Mutating a nanobody against a Photobacterium DUF3718 protein

The target was the DUF3718 domain-containing protein from Photobacterium, possibly one domain of it.

Target sequence: MKRWVAICLLAVLGTANASFAEDKAAYEDCVLQHVSLAENGTAANLMTNACHRLYIDNFMLSEKDQSYFQCLLEYLPPSKSTPVAMRIKSTCNSKHRSLFN

Starting nanobody, numbered sequentially along the chain: QVQLQESGGGLVQAGGSLRLSCAASGTISSNAHMGWYRQAPGKERELVAGITSGGTTKYADSVKGRFTISRDNAKNTVYLQMNSLKPEDTAVYYCAVFGRLPGSLGPRQYYWGQGTQVTVSS

In silico complex, binder last:
């Protein structure tokens, strides 16, 4: 019974530990689903930071920042070089976080 | 679904105080962050204060030292004590919950209250 198993397991850890366990599980899933597809080290590092910001270091993360990090996870996987990965990063930033957008 | 019920807004003279409350109900993970945003006419909505389930707080620079956020986890209620109010604090104040459904591995989502008007007269 999927609803029962998930809730029961998290309840054992206590309030602070349960909060961290949920975020840690979501972060690990993000890494396995997204960072595993990276084809160069710069893309992998940027995507790992995106997973971390979305799921671990997310206290009052703005909707613009969320959109920026999700843009990185969507578009970085096929990049084959640091210049391409950095261009994608700057494009996602301009699209979602520019003061003038 | 998450339901947010705000209260405590109103009209106050500069230098006065107000206490906002927001009760959250419905299905949300216990690790949700809660907070207050505000939007003045013609301006973008901005963070005023936020608080984690563990009590870690964050404040906008413009309200530090004047506003205090707190929460009661048992009641799923967040409070904003607003002291030394200025006319510049006049805005619609929105309660926010930033969290996910229990068992979800997706990113956190914002859930918003309907807003409560705070007007500070000089």
């Amino acid at each position: 019974m999927k609803r029962w198993v998930a809730i029961c397991l998290l309840a054992v850890l206590g309030t602070a530990n349960a909060s961290f366990a949920e975020d840690k599980a979501a972060y690990e899933d993000c890494v396995l689903q997204h960072v595993s597809l990276a084809e160069n080290g710069t893309a992998a590092n940027l995507m790992t930071n995106a997973c971390h910001r979305l799921y671990i270091d997310n206290f009052m993360l703005s909707e613009k920042d969320q959109s920026y990090f999700q843009c990185l996870l969507e578009y970085l996987p096929p990049s084959k070089s640091t210049p391409v990965a950095m261009r994608i990063k700057s494009t996602c930033n301009s699209k979602h976080r520019s003061l003038f957008n | 679904q998450v339901q947010l019920q705000e209260s405590g807004g109103g009209l106050v003279q500069a230098g006065g105080s107000l206490r906002l409350s927001c009760a959250a109900s419905g299905t949300i993970s216990s690790n949700a962050h809660m907070g207050w945003y505000r939007q003045a006419p013609g301006k973008e909505r901005e963070l005023v204060a936020g608080i984690t389930s563990g009590g870690t707080t964050k404040y906008a620079d413009s309200v530090k030292g004047r506003f205090t956020i707190s929460r009661d986890n048992a009641k799923n209620t967040v409070y904003l004590q607003m002291n030394s109010l200025k006319p510049e604090d006049t805005a619609v104040y929105y309660c926010a919950v930033f969290g996910r459904l229990p068992g979800s591995l997706g990113p956190r989502q914002y859930y918003w209250g309907q807003g409560t008007q705070v007007t500070v007269s000089s």

All structures and changes in binding were computed, and none was checked by measurement.

The first variant changed arginine 100 to lysine and tyrosine 110 to threonine, both in CDR3. Arg100 formed a salt bridge with target Asp23, while Tyr110 hydrogen-bonded to the backbone of target Leu61 and packed against Glu63. The prediction was that these mutations may render the binder far less potent than the starting design. No reliable pose emerged. Lysine keeps the charge, but threonine lacks tyrosine's reach, which may have mattered more.

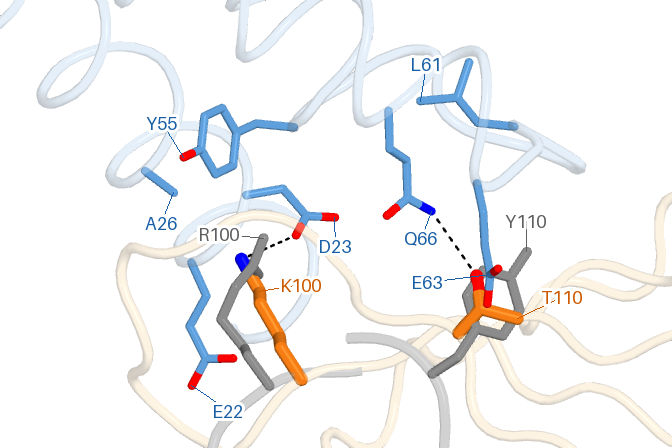
Arginine 100 to lysine and tyrosine 110 to threonine near target Asp23, Leu61 and Glu63, with old side chains gray, new ones orange and target residues blue. These views use one predicted model apiece and draw its polar contacts as dashes; the text counts only contacts that most of the models share.

Next came lysine 58 to phenylalanine in CDR2 and proline 107 to tyrosine in CDR3. Lys58 lay against target Phe59 and Met60, and Pro107 against target Tyr55. This variant was expected to lose affinity. Its placement was uncertain, and either new ring may have been hard to accommodate.

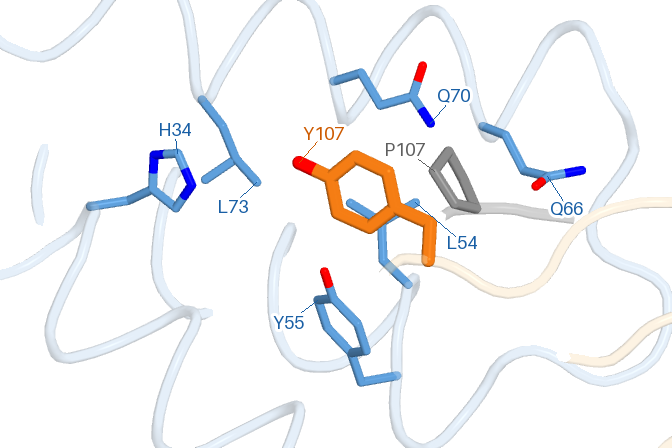
Proline 107 to tyrosine near target Leu54, Tyr55 and Gln66.

Threonine 52 to isoleucine, in CDR2, was paired with proline 107 to valine. The old residues packed against target Phe59 and Tyr55, respectively. As a result of these mutations, predicted affinity increased, and the variant became the running best. Both new residues kept those partners, and their branched hydrocarbon side chains probably suited the aromatic rings. Binder His33 and Lys58 gained hydrogen bonds to the target backbone at Met60 and Phe59, respectively, while His33 and Arg108 lost theirs to target Asn58.

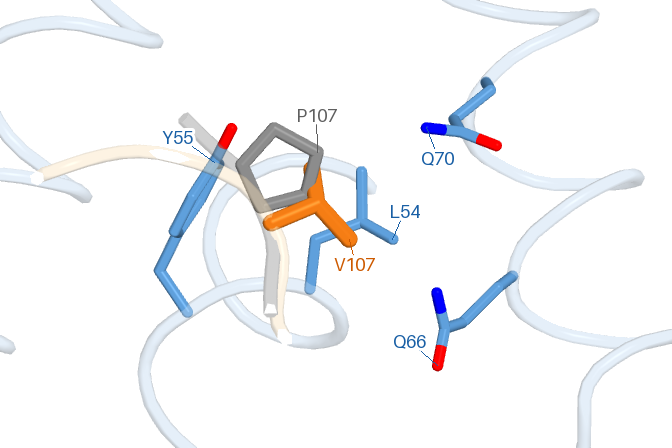
Proline 107 to valine near target Leu54, Tyr55 and Gln66.

With Ile52 and Val107 carried forward, lysine 58 to arginine was combined with tyrosine 110 to arginine. Lys58 packed on target Phe59 and bonded to its backbone; Tyr110 bonded to the target's Met60 and Leu61 backbone and touched Glu63. I read the prediction as a large loss for binding. The complex could not be modelled confidently, suggesting that positive charge alone was not enough at one or both positions.

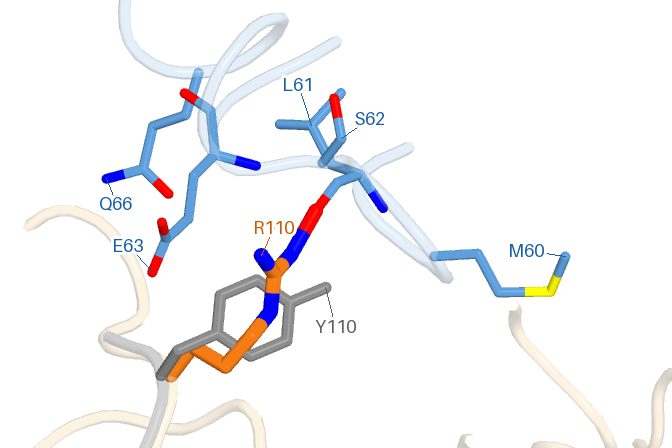
Tyrosine 110 to arginine near target Met60, Leu61 and Glu63.

Another variant took asparagine 31 to histidine, in CDR1, and tyrosine 110 to histidine. Asn31 touched and hydrogen-bonded to target Ser19, and Tyr110 held the target's Met60 and Leu61 backbone. The predicted effect on affinity was strongly detrimental, with no dependable pose. Histidine is aromatic but shorter than tyrosine, so it may have fallen short of that backbone.

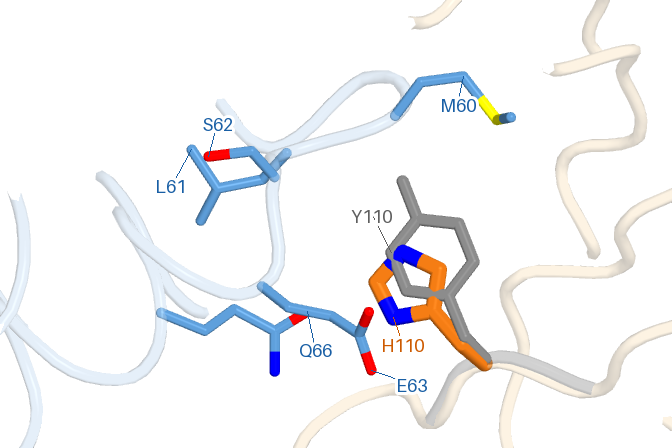
Tyrosine 110 to histidine, overlaid on the earlier design's pose, near target Met60, Leu61 and Glu63.

In CDR2, isoleucine 51 to phenylalanine went with threonine 56 to serine. Both old residues only grazed target Phe59. By the computation, this pair may leave the binder much less potent than the running best. No convincing placement was found, which such marginal contacts did not explain.

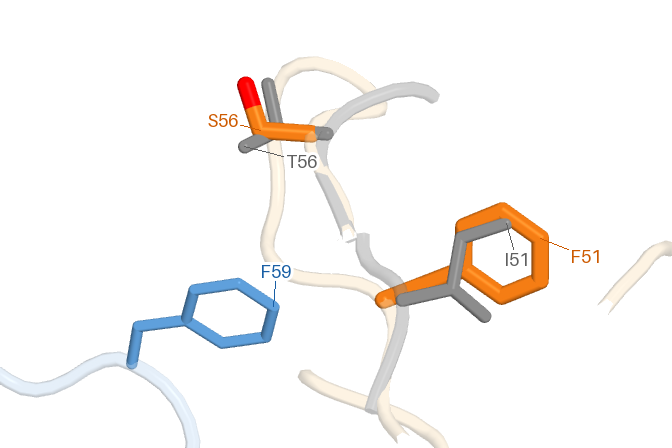
Isoleucine 51 to phenylalanine and threonine 56 to serine, overlaid on the earlier design's pose, near target Phe59.

Isoleucine 52 to threonine, a reversion, accompanied tyrosine 110 to aspartate. Ile52 rested on target Phe59, and Tyr110 lay against target Glu63 while bonding to the nearby backbone. The variant was predicted to lose much of its affinity, and its pose was unresolved. Thr52 had supported a pose in the starting design, so suspicion fell on Asp110, which removed the ring and could repel Glu63.

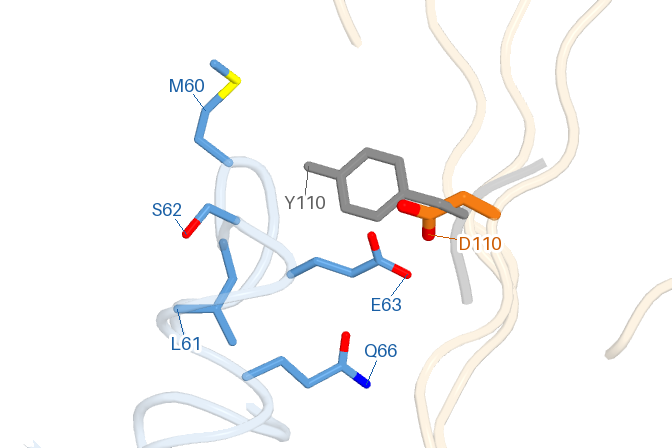
Tyrosine 110 to aspartate near target Met60, Leu61 and Glu63.

Threonine 56 to isoleucine was tried with alanine 96 to glycine, at the base of CDR3. The old residues brushed target Phe59 and Met60, respectively. With these mutations, computed affinity decreased sharply. Ile56 stayed marginal and Gly96 made no lasting contact. Binder Tyr37 gained packing on target Met60, but Lys58 lost its backbone hydrogen bond. Glycine may have loosened the support beneath the loop.

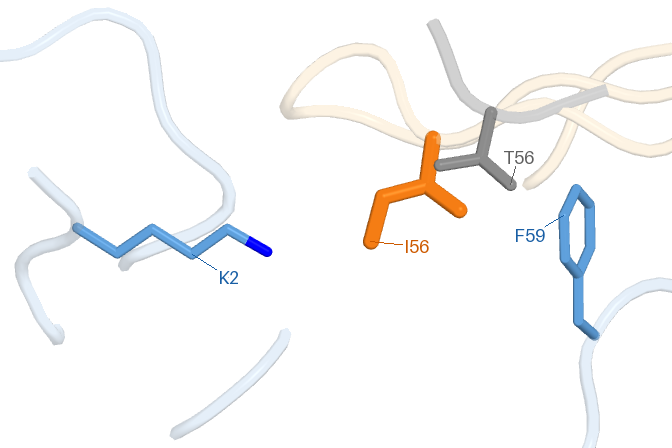
Threonine 56 to isoleucine near target Lys2 and Phe59.

Lysine 58 to isoleucine came with leucine 105 to glycine, in CDR3. Lys58 touched both target Phe59 and its backbone, and Leu105 packed on target Ala26. As I saw it, the prediction marked a major loss for binding. There was no trustworthy pose. Isoleucine cannot make lysine's hydrogen bond and glycine has no side chain to pack, so either could have contributed.

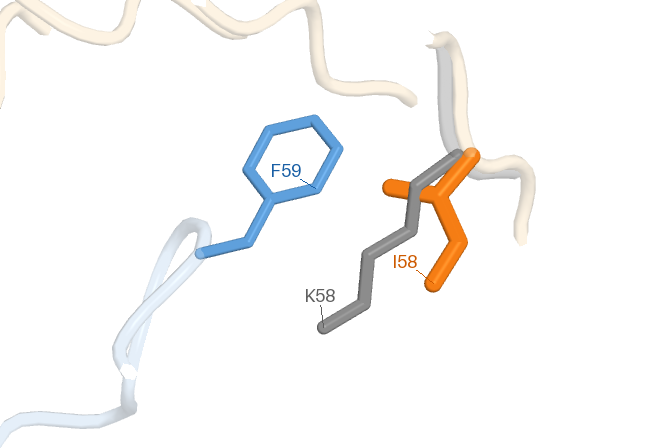
Lysine 58 to isoleucine, overlaid on the earlier design's pose, near target Phe59.

The following variant carried methionine 34 to leucine in CDR1 and glycine 106 to phenylalanine in CDR3. The old residues were at the fringes of target Met60 and Tyr55, respectively. The expected effect on affinity was detrimental. Both replacements stayed equally peripheral, so the contacts offered no explanation.

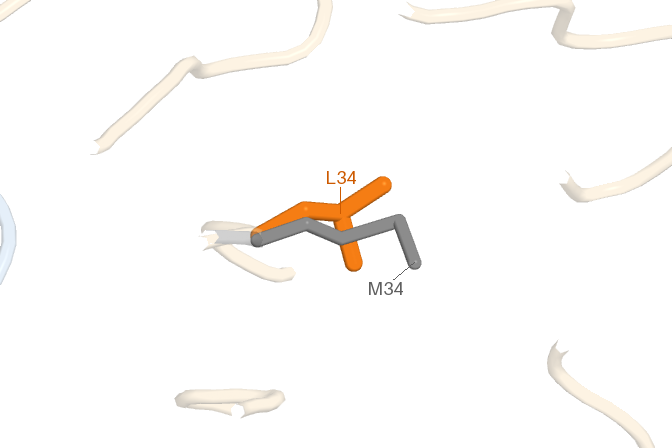
Methionine 34 to leucine, with no target residue near enough to draw.

Within CDR3, glycine 99 to alanine was joined by valine 107 to isoleucine. Gly99 had no consistent target contact, and Val107 packed on target Tyr55. The modelling indicated that these mutations may make the binder more potent, and the variant became the running best. Ile107 reached target Leu54 as well as Tyr55, while binder Asn31 lost its packing on target Ser19. The extra carbon at 107 plausibly covered more hydrophobic surface. Ala99 made no steady contact but could have stiffened the loop, so the credit could not be divided.

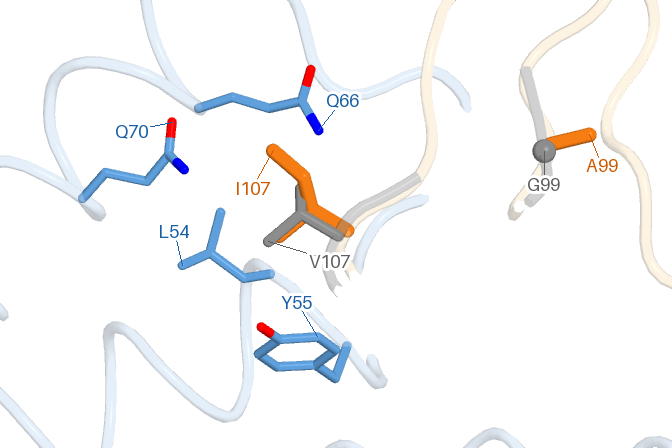
Valine 107 to isoleucine and glycine 99 to alanine near target Leu54 and Tyr55.

On the design now carrying Ile52, Ala99 and Ile107, histidine 33 to valine, in CDR1, was combined with lysine 58 to valine. His33 packed on target Asn58, Phe59 and Met60 and bonded to the Met60 backbone; Lys58 packed on Phe59 and bonded to its backbone. A steep drop in affinity was predicted for this variant. Both valines still touched Phe59, and Val33 touched Met60, but their side chains could not hydrogen-bond. Hydrophobic contact alone apparently did not satisfy this target loop.

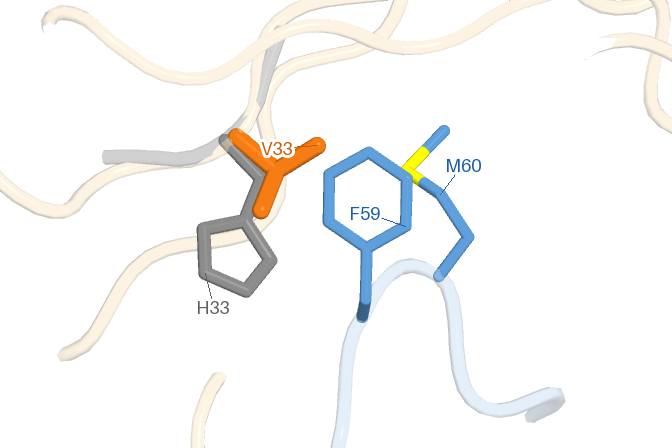
Histidine 33 to valine near target Phe59 and Met60, with the old binder overlaid on the new pose.

Lysine 58 to isoleucine was then paired with isoleucine 107 to proline. Lys58 engaged target Phe59 and its backbone, and Ile107 spanned target Leu54 and Tyr55. Following these mutations, predicted affinity fell a long way. Ile58 kept the packing without the hydrogen bond, and Pro107 touched Tyr55 but not Leu54. Both losses probably counted.

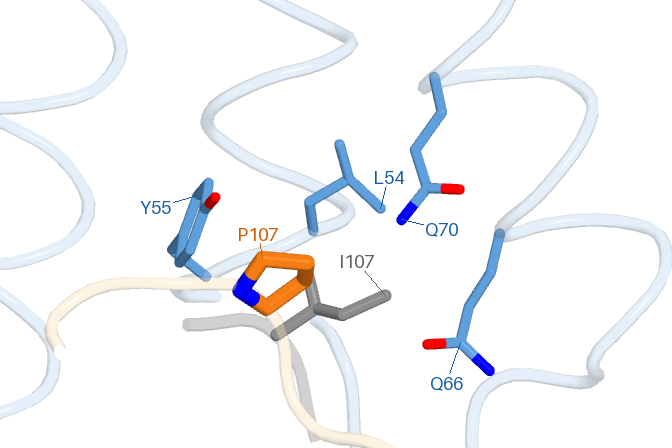
Isoleucine 107 to proline near target Leu54 and Tyr55.

Asparagine 31 to isoleucine went with leucine 105 to isoleucine. Asn31 now hydrogen-bonded to target Asp23, and Leu105 covered target Ala25 and Ala26. To my eye, the computed result was a heavy loss for binding. The pose could not be established. Ile31 offered the aspartate no polar partner, and the different branching at 105 may have fitted the alanines poorly.

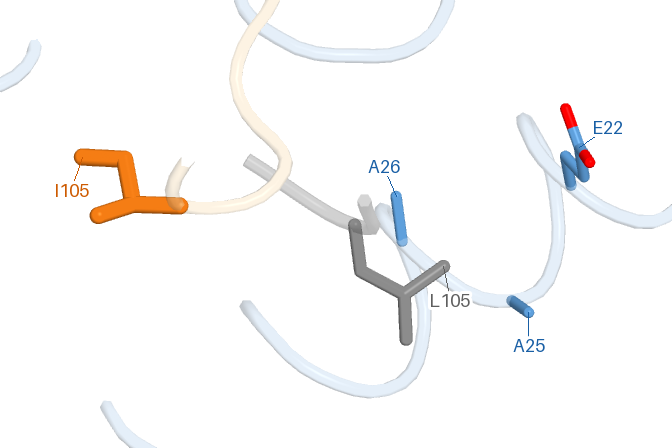
Leucine 105 to isoleucine, overlaid on the earlier design's pose, near target Glu22, Ala25 and Ala26.

Next were glycine 35 to arginine in CDR1 and arginine 108 to tyrosine in CDR3. Gly35 skimmed target Met60, while Arg108 formed a salt bridge with target Asp23 and bonded through its own backbone to target Gln66. The modelled effect on affinity was severely detrimental, and no credible pose remained. Tyrosine could not supply the salt bridge, and arginine may have crowded the space left by glycine.

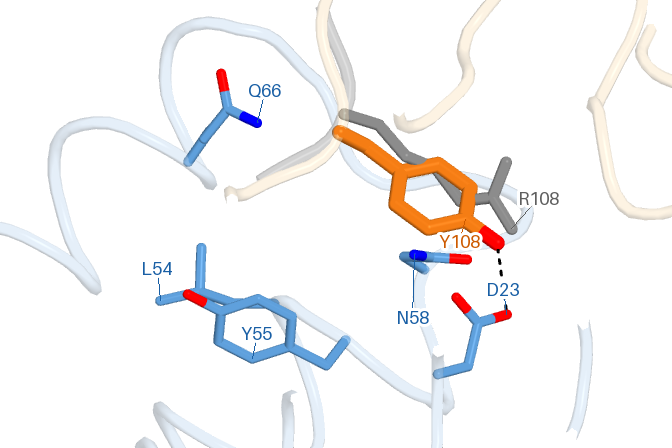
Arginine 108 to tyrosine near target Asp23, Asn58 and Gln66.

Lysine 58 to isoleucine was also tried with phenylalanine 98 to glutamine, in CDR3. Lys58 packed on and bonded to target Phe59, and Phe98 lay against target Met60, Leu61 and Gln66. These mutations were predicted to render the binder far less potent. Gln98 bonded to the target backbone at Asn58, Met60 and Leu61 but packed only on Met60. Ile58 lacked lysine's hydrogen bond, binder His33 lost its bond to Met60, and binder Glu44 lost its salt bridge with target Lys64. The new polar contacts apparently did not repay those losses.

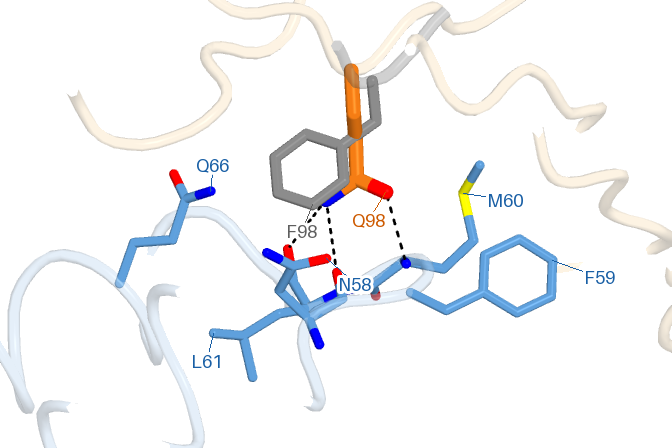
Phenylalanine 98 to glutamine near target Asn58, Met60, Leu61 and Gln66.

In CDR2, isoleucine 51 to phenylalanine was combined with threonine 57 to alanine. Both old residues made only glancing contact with target Phe59. The variant was expected to give up a great deal of affinity. Phe51 remained peripheral, Ala57 had no steady contact, and binder Lys58 lost its backbone hydrogen bond. Position 51 usually faces a nanobody's core, so a ring there may have distorted CDR2.

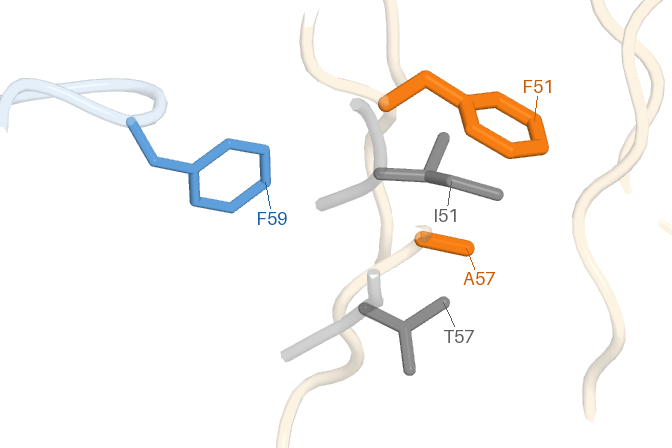
Isoleucine 51 to phenylalanine and threonine 57 to alanine near target Phe59.

Methionine 34 to leucine was paired with isoleucine 52 to tyrosine. Met34 scarcely reached target Met60, and Ile52 packed on target Phe59. As a result of this pair, modelled affinity decreased greatly. Tyr52 still met Phe59 and Leu34 stayed marginal, but binder His33 and Lys58 both lost their bonds to the target backbone. The larger ring may have displaced the target loop, although Leu34 had also appeared in an earlier predicted loss.

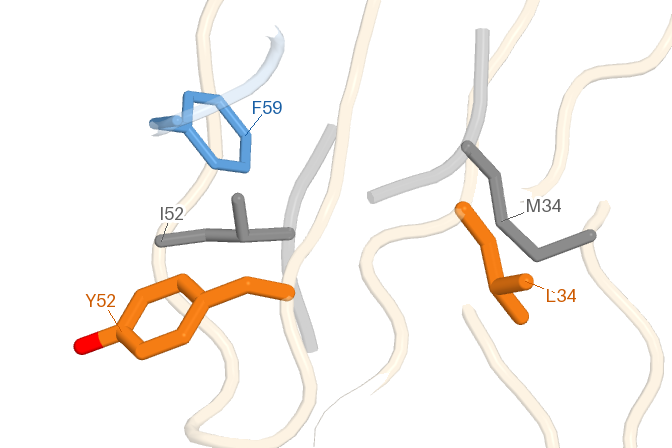
Isoleucine 52 to tyrosine and methionine 34 to leucine near target Phe59.

Isoleucine 51 to phenylalanine was also combined with lysine 58 to valine. Ile51 grazed target Phe59, while Lys58 packed on it and bonded to its backbone. I took the prediction as a substantial loss for binding. Phe51 stayed at the edge and Val58 kept only the packing. Binder His33 gave up its contacts with target Met60 and bonded to Asn58 instead, suggesting a less favorable seating of the loop.

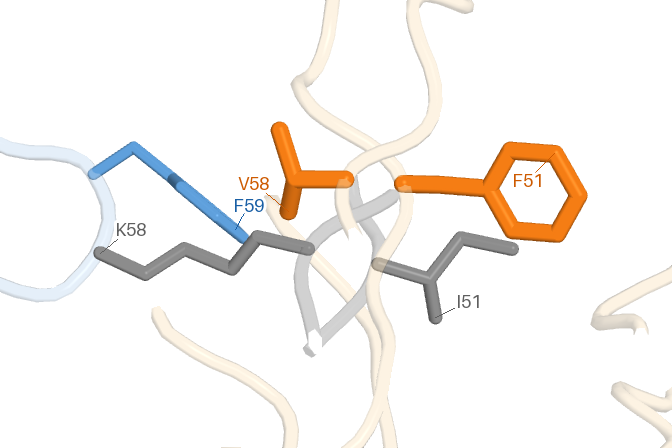
Lysine 58 to valine and isoleucine 51 to phenylalanine near target Phe59.

The best design overall carried threonine 52 to isoleucine, glycine 99 to alanine and proline 107 to isoleucine. It was predicted to bind far better than the starting nanobody, with moderate confidence in the modelled interface.

Final sequence: QVQLQESGGGLVQAGGSLRLSCAASGTISSNAHMGWYRQAPGKERELVAGIISGGTTKYADSVKGRFTISRDNAKNTVYLQMNSLKPEDTAVYYCAVFARLPGSLGIRQYYWGQGTQVTVSS

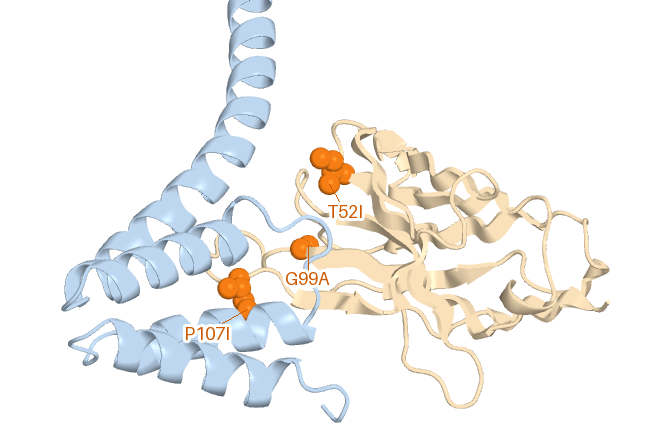
The whole final complex, with the target pale blue, the binder pale orange and side chains that differ from the start as orange spheres.

For this target, the predictions favored both hydrophobic packing and backbone hydrogen bonding along the loop from Asn58 to Leu61. Binder Leu47, Ile52 and Phe98 supplied nonpolar surface, while His33, Lys58 and Tyr110 combined packing with bonds to that backbone. On the target's helices, aliphatic side chains were favored, with binder Ile107 against Leu54 and Tyr55, and Leu105 against Ala25 and Ala26. Target Asp23 was met by positive or polar partners in binder Arg100, Arg108 and Asn31, and target Lys64 by binder Glu44.

The predictions argued against replacing binder Lys58 or Tyr110, since every variant that did so fared worse, even with arginine or histidine as a similar substitute. They also disfavored aromatic rings at binder positions 51, 52 and 107, and the loss of polar side chains facing Asp23 or the loop backbone. Because mutations always came in pairs, these preferences remained inferences, best supported at the positions that were varied repeatedly.